Designing a minibinder against a DUF5919 protein

The target is the DUF5919 domain-containing protein from Micromonospora coxensis.

Target sequence: MAELQQRIREGVDVRFLVLNPRSPHVEATAREFMISTVQLREENRLHLRSLIDLRDFSLACEAGSARPGSVAIRLYDAPPRMRSYSFDQPDGTSFFVPYLNRSPSRPLPVFEARNDAAVAQRYLAAIENLWSAPDTVTAEAFLAQDPSYL

Starting binder: RRSIWIFMNGEPLSEAELEFLRALLRRYLSGDDPDDARRRRRRRDPEPVRVYPDSADYVARALAAVRPR

All structures and binding effects here come from computation rather than measurement.

The first step makes the binder edit Tyr52→Ala, which is predicted to impair binding severely. Tyr52, in the binder's second strand, pairs its backbone with target Val110, lies against Val110 and Glu112, and hydrogen-bonds to Glu112. The alanine variant cannot be placed reliably on the target, suggesting that this strand needs the side chain as well as the backbone pairing. The starting design remains the running best.

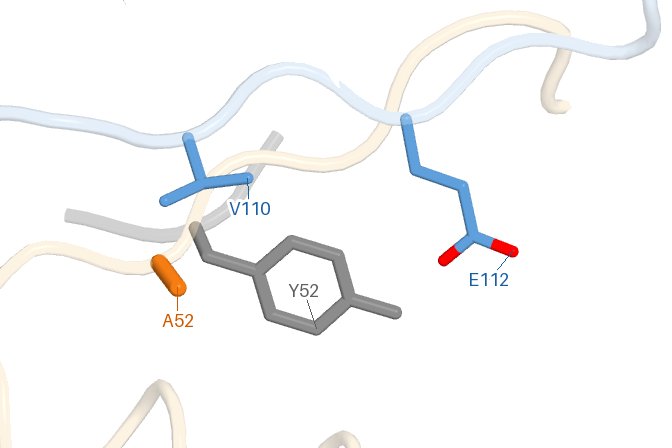
Tyr52→Ala beside target Val110 and Glu112, with the old side chain in gray, the new one in orange and target residues in blue. Throughout, dashed lines are the polar contacts of just the one model drawn; the description keeps to bonds found in a majority of the models.

The second step combines Leu25→Lys and Leu29→Ser in the binder's first helix. Computed binding goes down sharply. Leu25 rests on target Glu3 and Leu4, and Leu29 on target Arg7, Val12 and Phe87. No dependable complex emerges. Polar replacements probably suit this largely nonpolar patch poorly, though the two effects cannot be separated. Neither is kept.

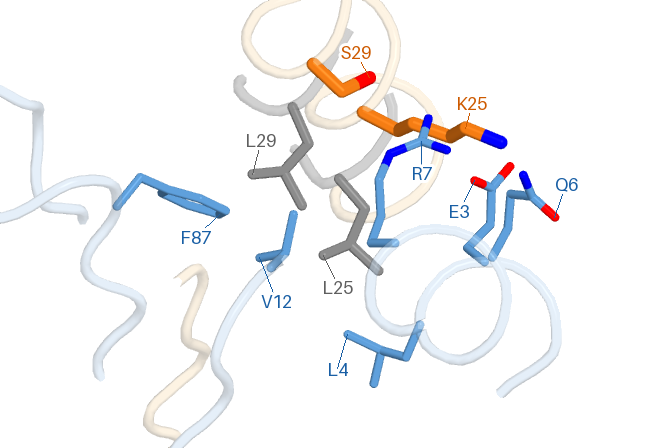
Leu25→Lys and Leu29→Ser, laid onto the earlier design's pose, near target Leu4, Arg7, Val12 and Phe87.

Next comes Ser55→Tyr in the binder's third helix, and the predicted effect is neutral. Serine only grazes the target, whereas tyrosine reaches target Val97 and Val110 and hydrogen-bonds to Arg83 and Tyr85. Meanwhile binder Trp5 loses contact with target Ile127 and Trp131, which may offset the gain. Serine stays.

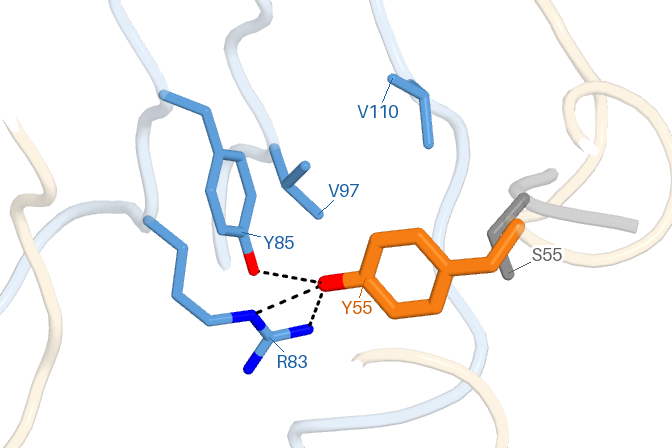
Ser55→Tyr among target Arg83, Tyr85, Val97 and Val110.

The fourth step brings together Arg2→Asn, Glu17→Ala, Val49→Ala and Tyr52→Arg, and is computed to be highly unfavorable. The binder's arginine and glutamate form salt bridges with target Asp88 and Arg83 respectively, and its valine contacts target Phe111 and Val119. The variant has no trustworthy placement. Losing the tyrosine could be enough, given the first step, so little is learned about the other edits. All are discarded.

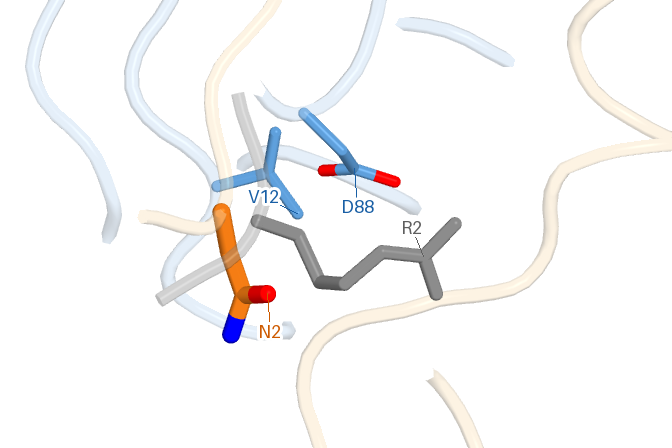
Arg2→Asn near target Val12 and Asp88.

With Leu25→Phe and Val49→Met, computed binding holds steady. Phenylalanine keeps the contact with target Leu4 and trades Glu3 for Phe87, while methionine touches the same target residues as valine, Phe111 and Val119. Both sites appear to accept a larger nonpolar group without profiting from it. The running best is unchanged.

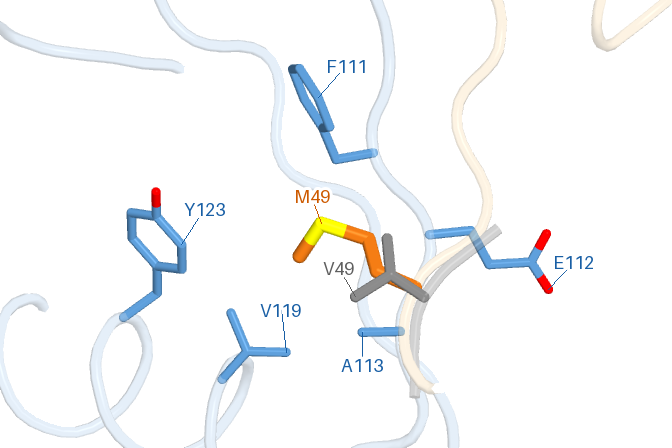
Val49→Met near target Phe111 and Val119.

The sixth step tries Asn9→Thr, Leu13→Phe, Arg42→Asn and Asp54→Leu, all in binder loops. The predicted effect is strongly negative. Asn9 hydrogen-bonds to target Tyr76, Tyr99 and the backbone of Met82. Binder Leu13 touches target Arg83, binder Asp54 touches target Pro107, and binder Arg42 has no lasting partner. Threonine may be unable to reproduce the asparagine's bonds, but the modelled complex is too uncertain to assign a cause. The set is dropped.

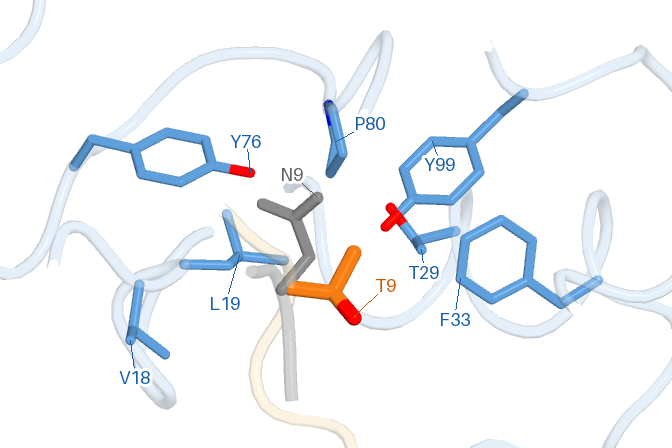
Asn9→Thr near target Tyr76, Pro80 and Tyr99.

Met8→Ser, at the end of the binder's first strand, is predicted to improve binding. Methionine lies against target His47 and pairs its backbone with Leu17. Serine gives up the histidine contact, keeps the pairing, and adds backbone hydrogen bonds to target Leu19 and Tyr76. The following loop also shifts, with binder Asn9 meeting target Phe33 but losing its bonds to Tyr76 and Met82. A smaller side chain plausibly lets the strand settle closer and pair further. This variant becomes the running best.

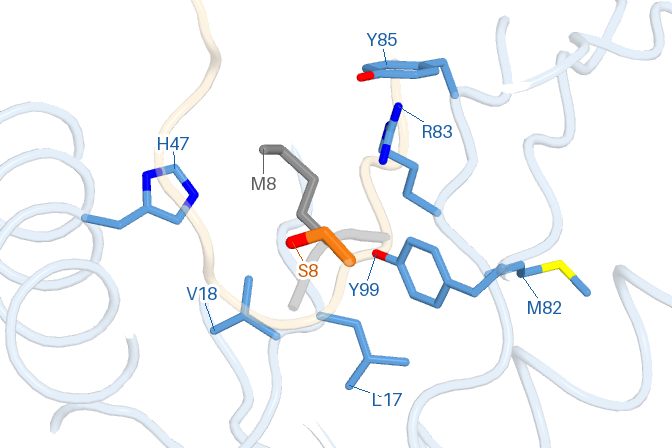
Met8→Ser near target Leu17, Val18 and His47.

The eighth step pairs Phe7→Leu with Glu11→Gln, and computed binding goes up. Leucine occupies the same target pocket of Leu17, Tyr76, Met82 and Ile127, although it no longer reaches Ser84 or Leu130. In the binder loop, Glu11 forms a salt bridge with target Arg106 but sits near the like-charged Glu43. Glutamine loses the bridge and hydrogen-bonds to Glu43 instead. Relief of repulsion is a reasonable explanation, though neither edit is tested alone. Both enter the running best.

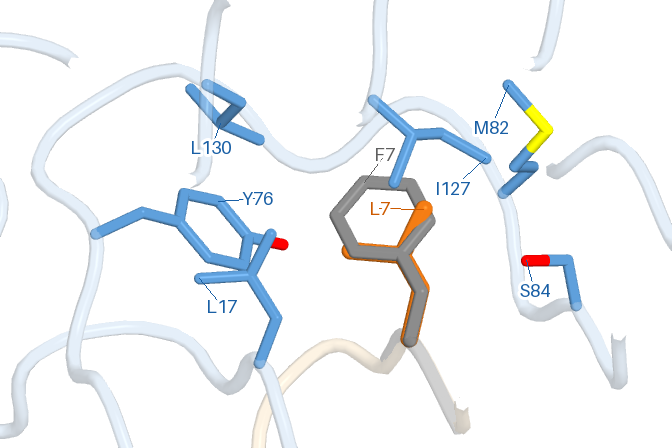
Phe7→Leu among target Leu17, Tyr76, Met82 and Ile127.

For Arg1→Asn with Tyr52→Arg, the predicted effect is large and negative. At the binder's tip, asparagine replaces a salt bridge to target Asp13 with a hydrogen bond. Arg52 makes no persistent contact, despite being opposite in charge to target Glu112, and the backbone pairing with target Val110 disappears. As with the earlier tyrosine replacements, the ring seems important for holding this strand in place, though the edit at position 1 may contribute. Both edits are set aside.

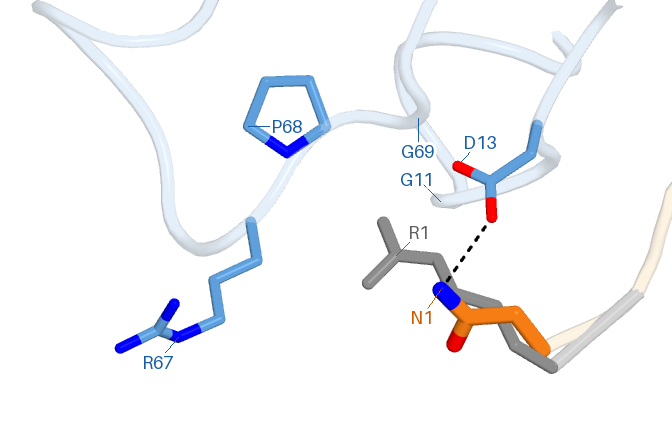
Arg1→Asn near target Gly11, Asp13 and Arg67.

The tenth step, Leu21→Phe in the binder's first helix, leaves predicted binding about level. The ring retains leucine's contacts with target Leu4 and Tyr85 and extends to Met1 and Glu3, while binder Leu25 loses touch with target Arg7. The extra bulk seems to redistribute contact along the helix. Leucine is retained.

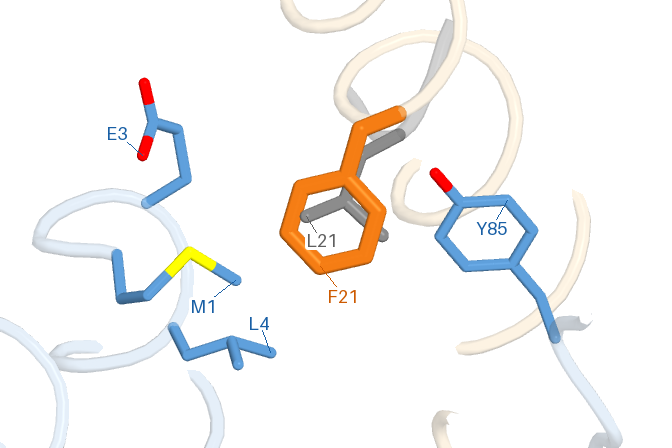
Leu21→Phe beside target Met1, Glu3, Leu4 and Tyr85.

Together, Gln11→His, Leu21→Gly, Arg22→Glu and Arg42→Gln are predicted to impair binding greatly. Histidine turns toward target Phe33 and Tyr99, abandoning glutamine's bonds to Glu43 and Ser105. Glycine removes nearly all contact with target Leu4 and Tyr85 and may also destabilize the binder's helix. Glu22 forfeits a salt bridge with target Glu3, while binder position 42 has little contact either way. Several of these losses could matter, and no edit is kept.

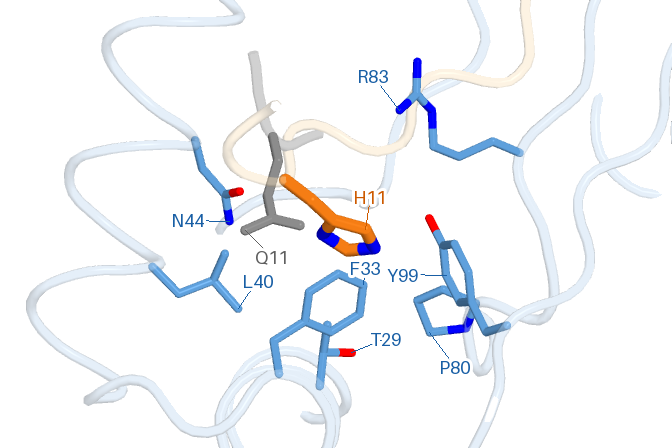
Gln11→His near target Phe33, Leu40 and Tyr99.

Ser3→Arg, at the start of the binder's first strand, makes no appreciable difference to computed binding. The backbone pairing with target Asp88 survives and gains an accompanying salt bridge, but the arginine also approaches the positive target Arg15. Attraction and repulsion may roughly cancel. The running best stands.

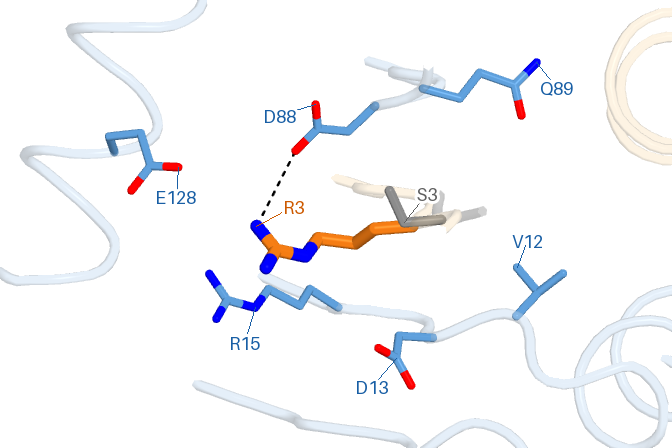
Ser3→Arg near target Asp13, Arg15 and Asp88.

The thirteenth step combines Ile6→Glu, Arg22→Ile, Leu24→Thr and Leu29→Val. It is computed to be very unfavorable. Glu6 gains a salt bridge with target Arg83 and a hydrogen bond to Tyr85, but puts a charge against the aromatic Phe16 and Tyr85, where burial is probably costly. In the binder's helix, Ile22 cannot form the salt bridge to target Glu3, Thr24 loses target Tyr85, and Val29 trades target Val12 and Phe87 for Arg7. The new polar bonds apparently cannot compensate, and the variant is dropped.

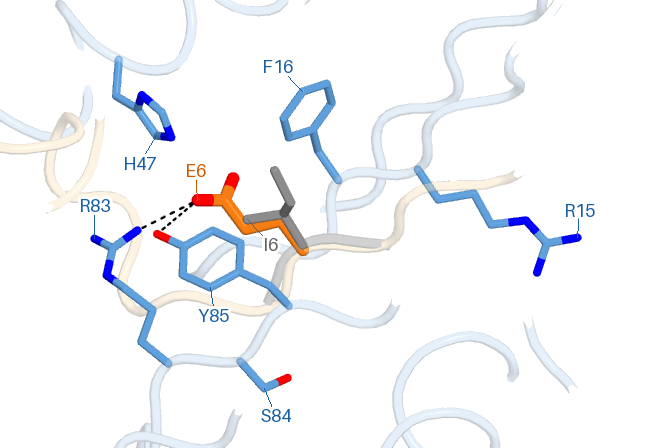
Ile6→Glu near target Phe16, Arg83 and Tyr85.

Computed binding goes down with Leu13→Val and Arg27→Ala. The shorter valine no longer reaches target Arg83, and binder Ser8 and Glu17 also lose nonpolar contact with that residue. Alanine removes a salt bridge from the binder's first helix to target Glu112. Either edit could be responsible, and neither is carried forward.

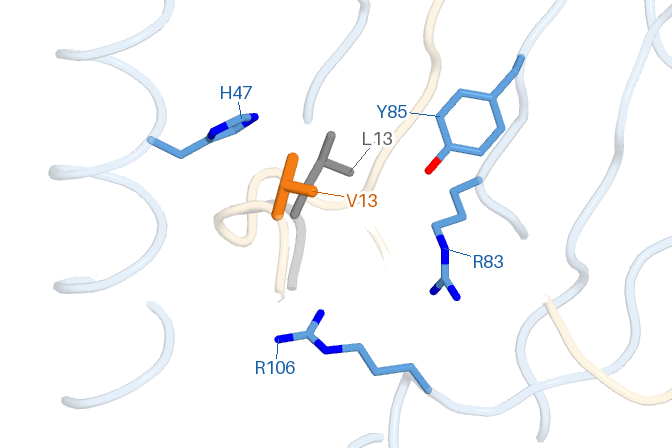
Leu13→Val near target His47 and Arg83.

The fifteenth step makes Ser3→Arg, Trp5→Phe, Tyr28→Phe and Pro48→Ala, and the predicted effect is positive. Phe5 keeps tryptophan's contacts with target Arg15, Ile127 and Trp131, exchanging Glu128 for Leu17. Phe28 loses a hydrogen bond to target Glu112 but stays against Phe87, Thr93 and Phe95. Arg3 bonds to target Asp88 through its backbone, and binder position 48 remains peripheral. Elsewhere, binder Phe20 gains contact with target Val110. The smaller rings may fit more comfortably, but no edit can take individual credit, and Ser3→Arg alone is neutral. All four join the running best.

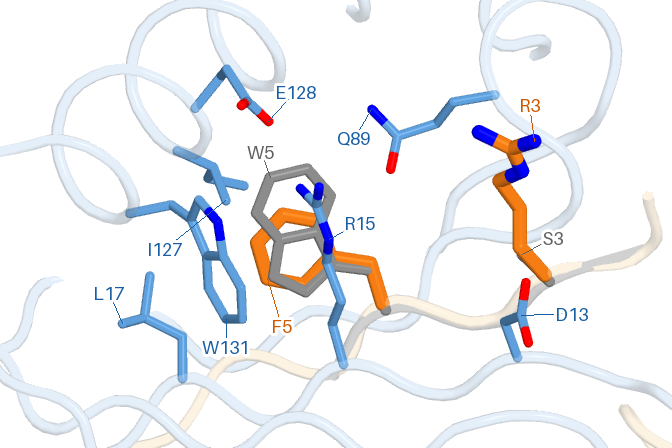
Trp5→Phe and Ser3→Arg near target Asp13, Arg15, Leu17, Ile127 and Trp131.

The predicted effect of Phe5→Asp with Leu25→Val is negligible. Aspartate gives up target Leu17, Ile127 and Trp131, but forms a salt bridge with Arg15 and a hydrogen bond to Gln89. Valine loses target Leu4 while keeping Glu3 and Arg7. Binder position 5 appears able to use either the nonpolar or the polar side of its surroundings. The running best stays as it is.

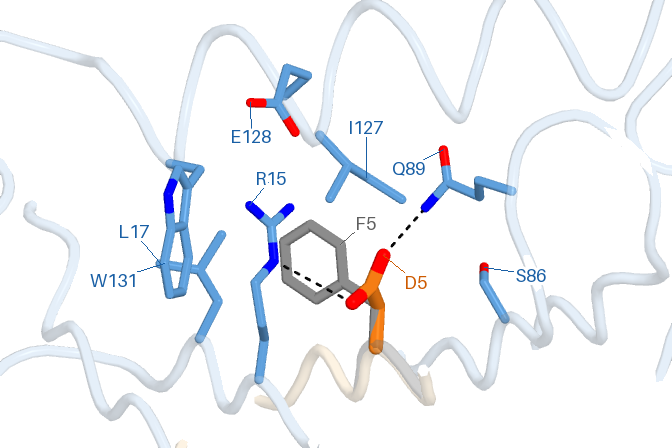
Phe5→Asp near target Arg15, Gln89, Ile127 and Trp131.

The seventeenth step, Ile4→Val, Ile6→Thr, Arg27→Phe and Glu47→Tyr, is predicted to impair binding. The binder's first strand keeps its backbone pairing, but Val4 loses target Val12, and Thr6 loses target Phe16 and Tyr85. Phe27 gives up the salt bridge to target Glu112, and Tyr47 loses glutamate's contacts with target Ala117 and Ala118. Poorer filling beneath the strand is one plausible cause among several. The edits are not adopted.

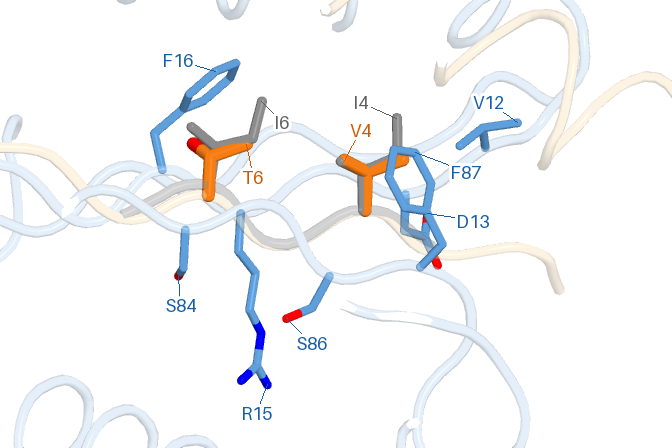
Ile4→Val and Ile6→Thr near target Val12, Phe16 and Phe87.

Tyr58→Ala, in the binder's third helix, is computed to be unfavorable. The ring's contact with target Phe95 vanishes, and binder Phe20 also parts from target Val110. The tyrosine probably both covers the target and supports neighboring binder side chains. It remains in the running best.

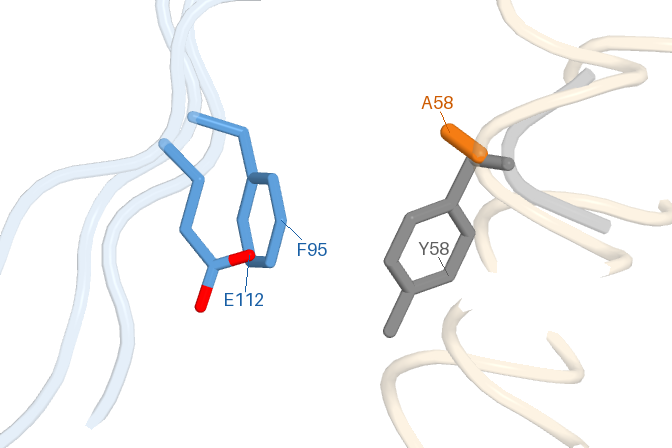
Tyr58→Ala near target Phe95 and Glu112.

With Phe5→Asp, Leu7→Phe, Ser8→Gly and Gln11→Arg, computed binding is essentially unchanged. Asp5 again bridges to target Arg15, and Phe7 regains target Ser84 and Leu130. Gly8 keeps backbone bonds to target Leu17 and Tyr76 but loses the one to Leu19. Arg11 forms a salt bridge with target Glu43 while approaching the like-charged Arg106. Gains and losses seem to balance, and the running best is retained.

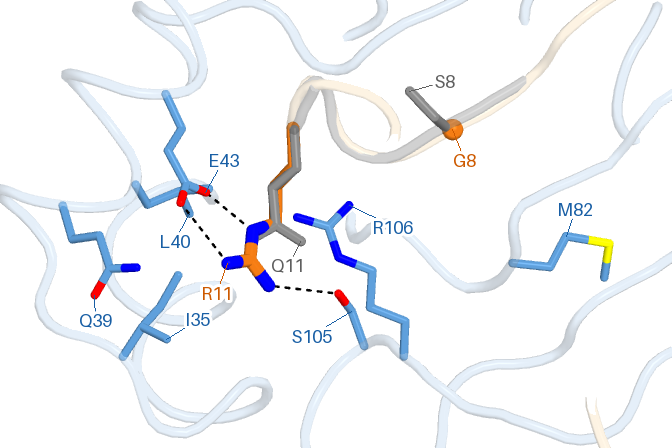
Gln11→Arg and Ser8→Gly near target Leu40, Glu43, Ser105 and Arg106.

The best design overall is the one from the fifteenth step, carrying Ser3→Arg, Trp5→Phe, Phe7→Leu, Met8→Ser, Glu11→Gln, Tyr28→Phe and Pro48→Ala. It is predicted to bind far better than the starting design, and its interface is modelled with confidence.

Final binder: RRRIFILSNGQPLSEAELEFLRALLRRFLSGDDPDDARRRRRRRDPEAVRVYPDSADYVARALAAVRPR

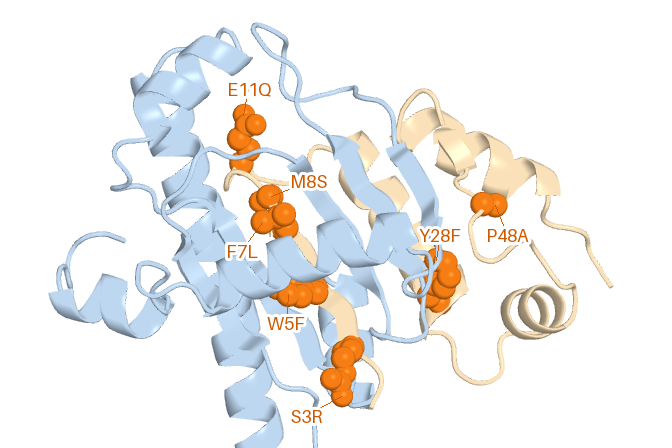
The final complex, with the target in pale blue, the binder in pale orange and side chains that differ from the start as orange spheres.

For this target, the predictions favor a binder strand that pairs with target residues 13 to 19 on one side and 84 to 88 on the other. That strand does well with isoleucine at positions 4 and 6, leucine or phenylalanine at 7, and a small residue at 8, where serine gives the only gain traced to a single edit. Binder position 5 accepts an aromatic ring or an aspartate facing target Arg15. At binder position 11, between target Glu43 and Arg106, neutral glutamine appears a good fit.

The predictions also favor nonpolar side chains at binder positions 20, 21, 24, 25, 28 and 29, covering target Leu4, Val12, Tyr85, Phe87 and Phe95. Binder Tyr52 against target Val110 and Glu112 has the clearest case for preservation, followed by Tyr58 against target Phe95. Binder Glu17, Arg22 and Arg27, near target Arg83, Glu3 and Glu112 respectively, look worth keeping, although they are only changed alongside other residues. The changes to avoid, as modelled, are removing either tyrosine ring and, less certainly, putting polar or very small residues at binder positions 6, 21, 24 and 29. Extra bulk or an added salt bridge is not in itself predicted to improve binding.